Reshaping a nanobody against a glyoxalase-family protein

The target is a glyoxalase/fosfomycin resistance/dioxygenase domain-containing protein from Candidatus Pelagibacterales: MKGFVMIGTNDLESSAKFYDKLLDIIGLKAIYSDNKRIGYAHRDEDDVEFYVTKPANGDVATCGNGTQVSFSTDSREKVNNFHKVGMDIGGKNEGLPGIRPSGGDVYYAYVRDLDGNKICAYTNSEI

The starting binder is a nanobody, numbered sequentially rather than by an antibody scheme: EVQLVESGGGLVQAGGSLRLSCVASGITVSDSFMAWYRQPPGNERDWVATIGRSYTSYADSVKGRFTVSRDNAKNTLYLQMNSLEPEDTATYYCWDIRRRIWGQGTLVTVSS

The two are predicted to dock like this:
Amino acid sequence: MKGFVMIGTNDLESSAKFYDKLLDIIGLKAIYSDNKRIGYAHRDEDDVEFYVTKPANGDVATCGNGTQVSFSTDSREKVNNFHKVGMDIGGKNEGLPGIRPSGGDVYYAYVRDLDGNKICAYTNSEI
Amino acid sequence: EVQLVESGGGLVQAGGSLRLSCVASGITVSDSFMAWYRQPPGNERDWVATIGRSYTSYADSVKGRFTVSRDNAKNTLYLQMNSLEPEDTATYYCWDIRRRIWGQGTLVTVSS
Repeated sequence: MKGFVMIGTNDLESSAKFYDKLLDIIGLKAIYSDNKRIGYAHRDEDDVEFYVTKPANGDVATCGNGTQVSFSTDSREKVNNFHKVGMDIGGKNEGLPGIRPSGGDVYYAYVRDLDGNKICAYTNSEI
Repeated sequence: EVQLVESGGGLVQAGGSLRLSCVASGITVSDSFMAWYRQPPGNERDWVATIGRSYTSYADSVKGRFTVSRDNAKNTLYLQMNSLEPEDTATYYCWDIRRRIWGQGTLVTVSS
């Protein structure tokens, strides 16, 4: 799918440090920066896939109940590492690595970032 | 080791022009995502411009007056600043986005 997702933050510098480390696990690097937002993509691409931004209206950033940003990856080990690193750098657990009752064989992990946004890594790889 | 060295700053009268240079070593500028920021006296650094592999982006306050570019042969990033205003007075920094590395800065003073 071509497109991008934006999530809000109340402290851009702290969120940039968080996502630099977290997204590196799954191959995304910062490729855009200005005074409002940081953009991430897989190495060697200009198209930003994921932004962390100060809200455009200038108000406090909030997370939406039922909203989730999910990143596919190619191994269960990367899903495990994503969750472990997320915990180590100040995220909160929202779902341990594993299979979910309603998700078939897909392997997921969930963290909340520093602003409470729900972030998922998953893989269709079976082992 | 990655190093960024800015030059080309100085004193200029309002309405004038300057071209800043940022010479890079340890990286290839043509393949890098880079930005210019500036720090007015007594203030925080403000974003000026960003350049990727096939895009450029500018702060509203400098659009139409400033142009970011690169010279691949010299491994150098440029900021062409035209129609300078006293509000453009600042120390200007180049920035490697992925590596989060600043240059040392070069001072631009615009007199009225």

The site centers on the target's strand from K29 to S33, with helical D20 and the acidic loop from D44 to D46 nearby. The binder's CDR3 meets the strand and D20, while CDR2 spans the strand and the loop. F33 in CDR1 touches target I31, and framework Y37 and W47 hydrogen bond to target S33.

All structures and binding outcomes here are computed, not measured. Each mutant is built on and compared with the incumbent, the best design so far.

The first replacement, S to D at position 54 in CDR2, is predicted to be deleterious. The serine hydrogen bonds to target D46, and with aspartate the model finds no convincing complex. Repulsion between neighboring carboxylates is the likely cause.

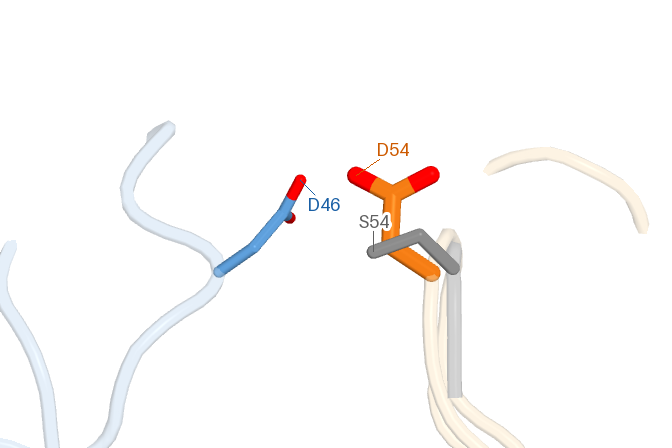
S to D at binder position 54 beside target D46, with the old side chain gray, the new one orange and the target blue. Only one of the repeated predictions is pictured each time, with dashes for its possible hydrogen bonds; the description keeps to bonds found in a majority of the models.

Pairing T to L at position 50 with R to K at position 53, both in CDR2, leaves predicted binding about the same. Leucine still rests against target Y32 but lacks the hydroxyl that bonds to the S33 backbone. Lysine touches target D46 without arginine's hydrogen bonds to the loop. The contacts do not explain why these losses cost so little, and the incumbent stays.

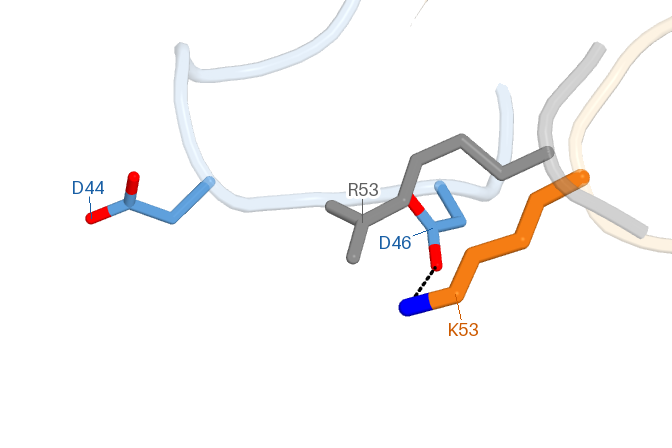
R to K at binder position 53, with target D44 and D46.

S to T at position 54, together with R to Y at position 98 in CDR3, is predicted to be neutral. Threonine only grazes target D46, which now forms a salt bridge with binder R53. Tyrosine keeps arginine's contact with target K29 but loses the hydrogen bond to the A30 backbone. Neither replacement is kept.

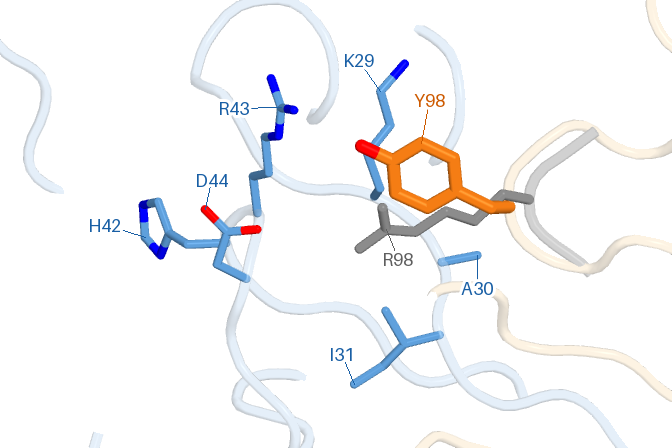
R to Y at binder position 98, with target K29 to I31 and H42 to D44.

R to F at position 98 comes out behind in the prediction. No reliable pose remains to replace the one in which arginine meets target K29 and A30. Since tyrosine was tolerated, albeit alongside another change, this position may accept a ring only if it carries a polar group.

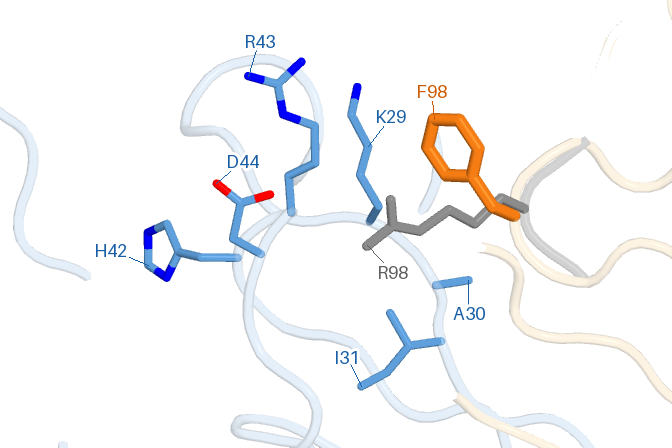
R to F at binder position 98, near target K29, A30 and R43.

With Y to F at position 55 in CDR2, the prediction hardly moves. The ring stays against target Y32 but loses its contact with D46 and, lacking a hydroxyl, its bond to the I31 backbone. That bond appears dispensable, though a new salt bridge from binder R53 to target D46 may compensate. The incumbent keeps tyrosine.

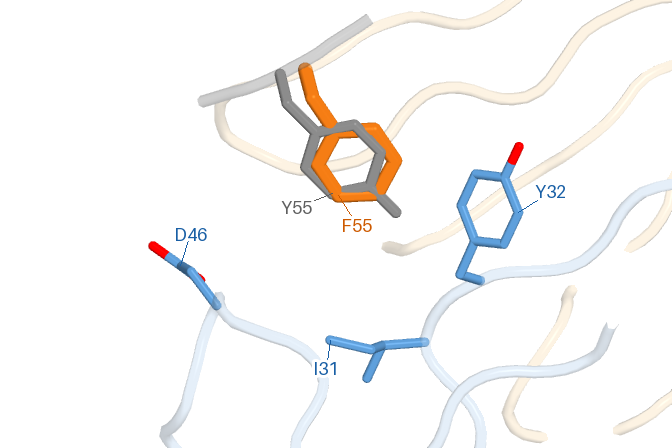
Y to F at binder position 55, with target I31, Y32 and D46.

F to W at position 33 in CDR1, combined with R to Q at position 98, gives stronger predicted binding. Tryptophan preserves the packing on target I31 and adds a hydrogen bond to target D46, which its indole NH can donate and phenylalanine cannot. Glutamine keeps the K29 and A30 contacts without placing a positive charge beside that lysine. Either change could be responsible, and the pair becomes the incumbent.

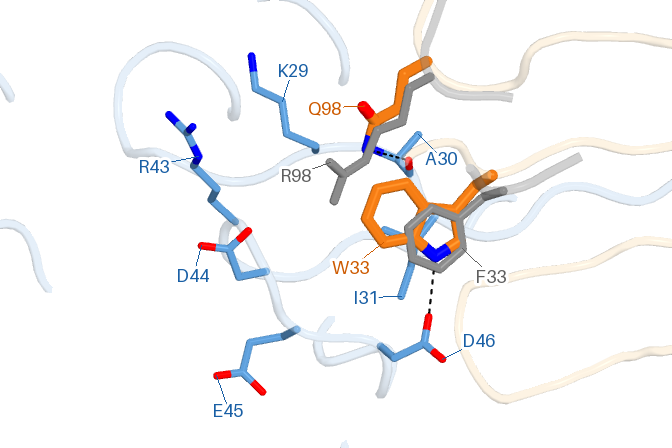
F to W at binder position 33 and R to Q at 98, with target K29 to I31 and R43 to D46.

Next, Y to W at position 55 is predicted to be beneficial. Tryptophan gives up the bond to target I31, stays against Y32, and hydrogen bonds to both the backbone and side chain of target D46. Binder R53 and S57 also gain contacts. A broad ring with its own donor seems well suited to lying between an aromatic residue and an acid. W55 is carried forward.

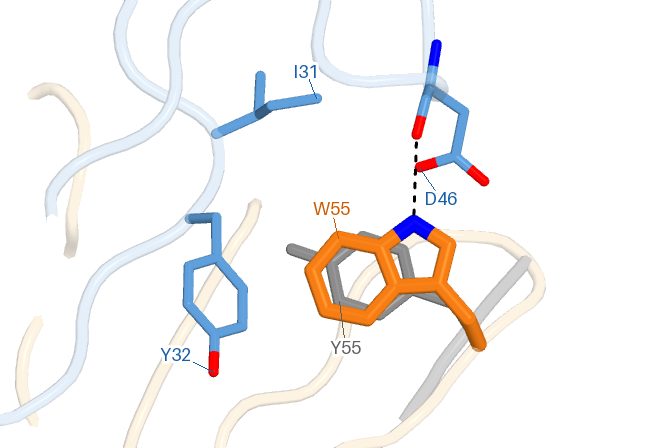
Y to W at binder position 55, with target I31, Y32 and D46.

Predicted binding is far weaker for T to A at position 50 plus R to M at position 53. Threonine's contacts with target Y32 and S33, and arginine's with D44 and D46, give way to an uncertain pose. The earlier leucine and lysine pair retained bulk at 50 and charge at 53, so losing one or both may be the problem.

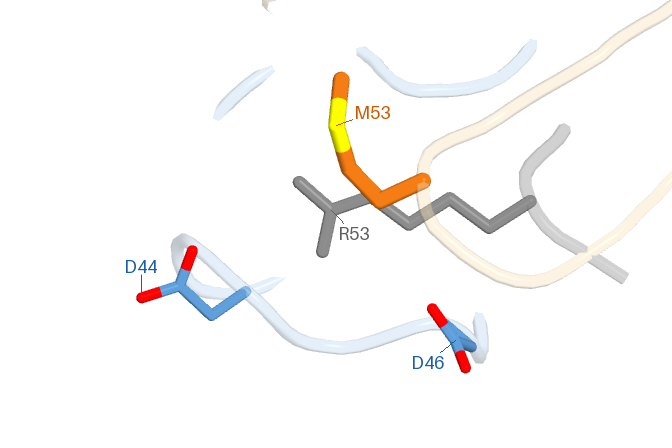
R to M at binder position 53, with target D44 and D46.

I to N at position 97 in CDR3 is predicted to be strongly deleterious. Isoleucine lies along the target strand from A30 to S33, whereas the asparagine mutant cannot be placed with confidence. A polar amide is probably a poor substitute for a hydrophobic anchor here.

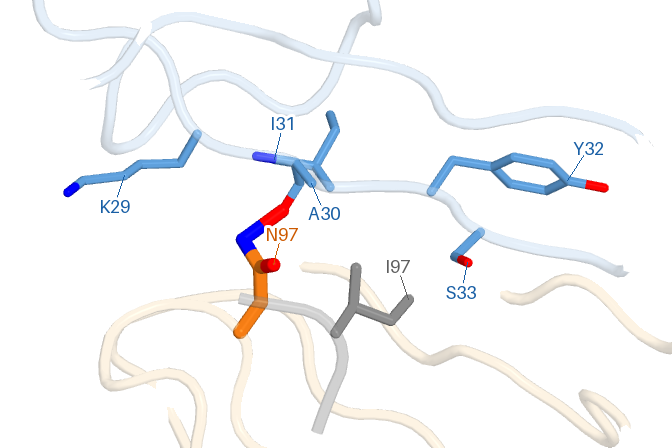
I to N at binder position 97, with target K29 to S33.

Restoring the starting residues, W to F at position 33 and Q to R at position 98, comes out behind in the prediction. Packing on target I31 and K29 survives, but the hydrogen bonds from these positions to target D46 and A30 disappear, as does binder R53's salt bridge to target D44. The W33 and Q98 pair thus still appears useful with W55 present.

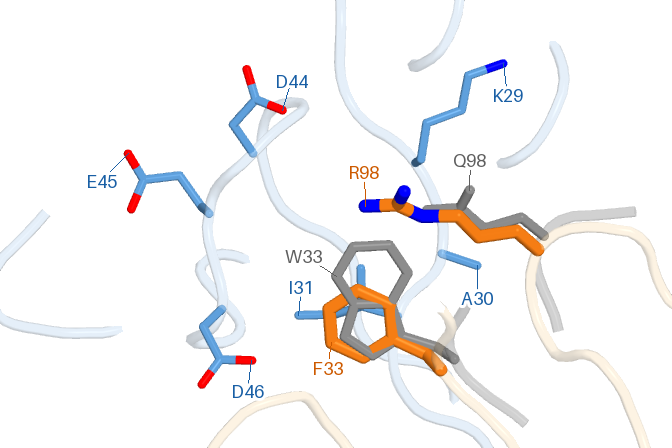
W to F at binder position 33 and Q to R at 98, with target K29 to I31 and D44 to D46.

The mutant with T to S at position 50 and W to D at position 55 falls far behind in the prediction. Both original residues lie against target Y32, and no dependable pose emerges without them. Serine keeps a hydroxyl, while aspartate removes the ring and brings negative charge toward target D46. That makes aspartate the likelier culprit, although it is not tested alone.

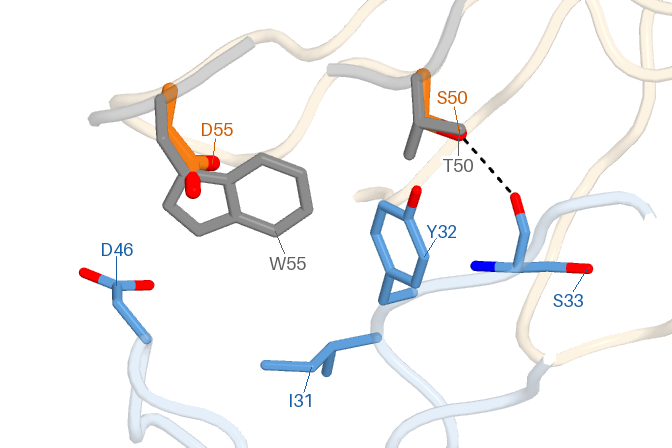
T to S at binder position 50 and W to D at 55, with target I31 to S33 and D46.

W to V at position 33 with R to H at position 53 makes predicted binding much weaker. The model no longer settles on a complex. Valine cannot reproduce tryptophan's bond to target D46, and histidine, shorter than arginine and mostly uncharged, is unlikely to sustain the D44 salt bridge. Their separate effects are unknown.

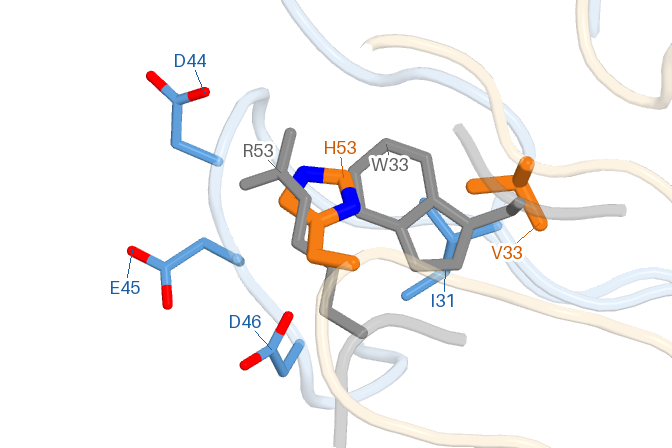
W to V at binder position 33 and R to H at 53, with target I31 and D44 to D46.

G to K at position 52 and S to K at position 57, both in CDR2, are together predicted to be highly deleterious. Glycine just brushes target D46, and serine packs against and hydrogen bonds to target Y32. The mutant has no trustworthy pose. Positive charge might seem attractive near an acidic loop, but long side chains may not fit, and losing glycine could distort CDR2.

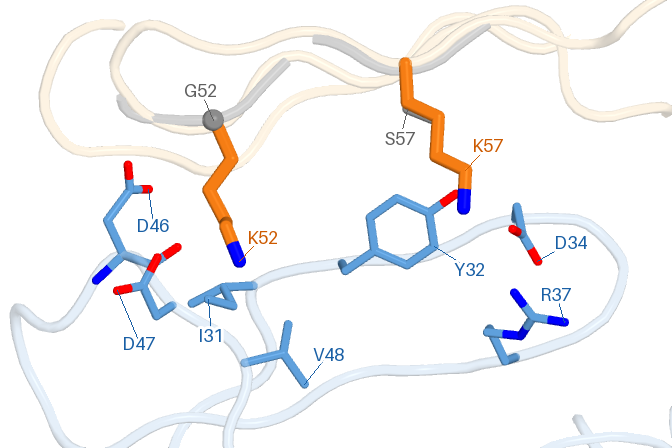
G to K at binder position 52 and S to K at 57, laid onto the incumbent's pose near target Y32, D34 and D46.

S to T at position 54, now with W to Y at position 95 in CDR3, comes out ahead in the prediction. Threonine keeps serine's hydrogen bonds to target D46, and tyrosine, like tryptophan, makes only marginal contact with target S33. These contacts do not account for the gain or assign it to either replacement. Both enter the incumbent.

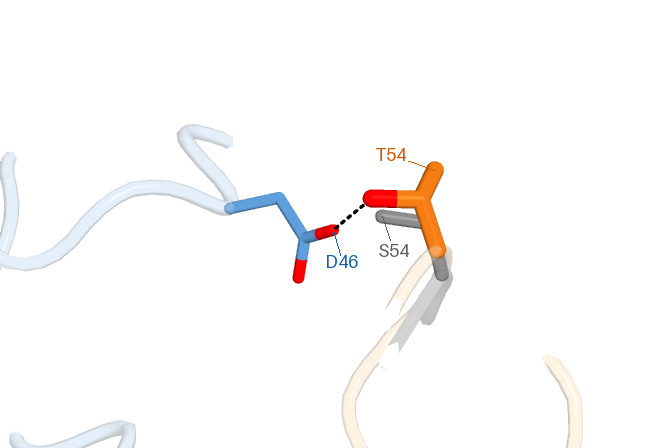
S to T at binder position 54, with target D46.

Q to R at position 98, on its own, is predicted to be neutral. Arginine still meets target K29, but loses the A30 hydrogen bond and sits near the like charge of target R43. This suggests that W33 supplied most of the earlier pair's benefit, although the background has since changed. Glutamine stays.

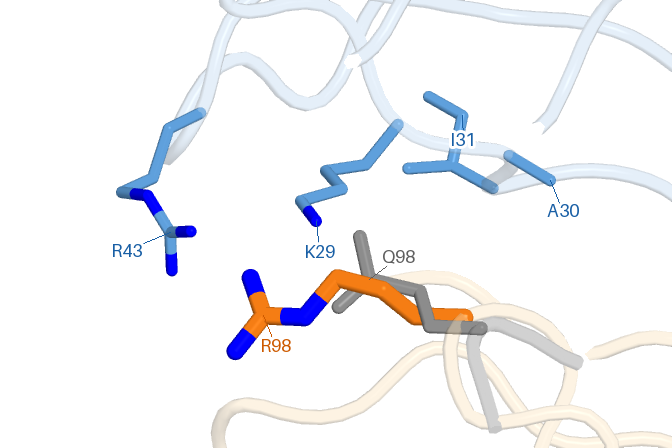
Q to R at binder position 98, with target K29 to I31 and R43.

T to I at position 54 plus R to W at position 100 in CDR3 leaves predicted binding far weaker. Isoleucine removes the hydroxyl facing target D46, and tryptophan cannot form arginine's salt bridge with target D20. No credible pose results, and either loss could be to blame.

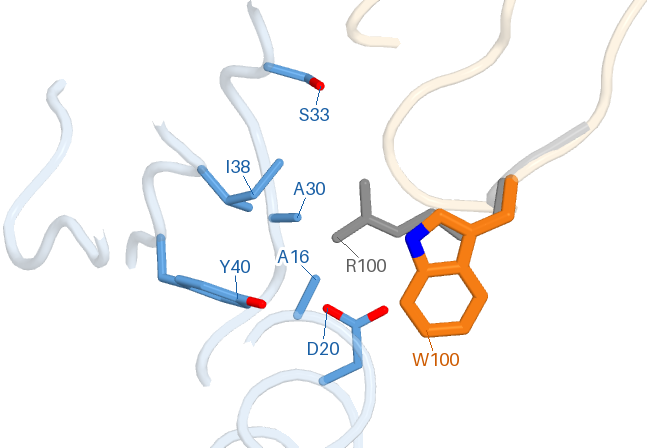
R to W at binder position 100, laid onto the incumbent's pose near target A16, D20, I38 and Y40.

The best design overall carries W33, T54, W55, Y95 and Q98. It has a confidently modelled interface and comes out far ahead of the start in the prediction: EVQLVESGGGLVQAGGSLRLSCVASGITVSDSWMAWYRQPPGNERDWVATIGRTWTSYADSVKGRFTVSRDNAKNTLYLQMNSLEPEDTATYYCYDIQRRIWGQGTLVTVSS

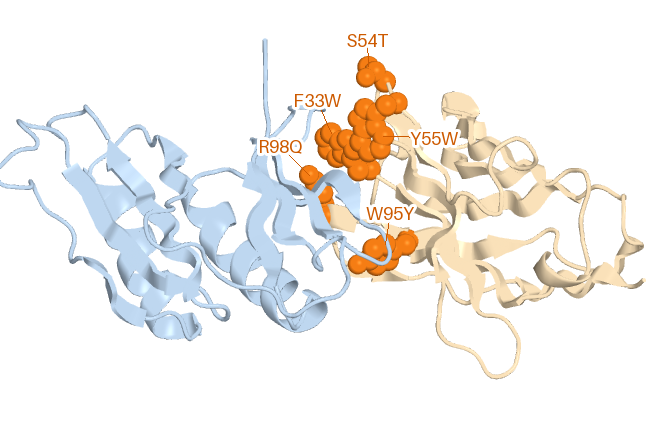
The final complex, with the target pale blue, the binder pale orange and the side chains that differ from the start as orange spheres.

Against this target, the predictions favor hydrophobic packing along the strand and hydrogen bond donors around the acidic loop. Binder I97 covers target A30 to S33, while tryptophans at 33 and 55 pack on target I31 and Y32 respectively and both bond to target D46. Binder Y37, W47 and T50 hydrogen bond to target S33.

Around that core, the predictions favor a small hydroxyl-bearing residue at 54 and a long basic one at 53. Position 98 accepts glutamine or arginine. Arginine at 100, opposite target D20, and small residues at 52 and 57 look worth keeping, though they were only changed in pairs. The replacements to avoid are those that bring an acid toward target D46, make position 97 polar, or put phenylalanine at 98.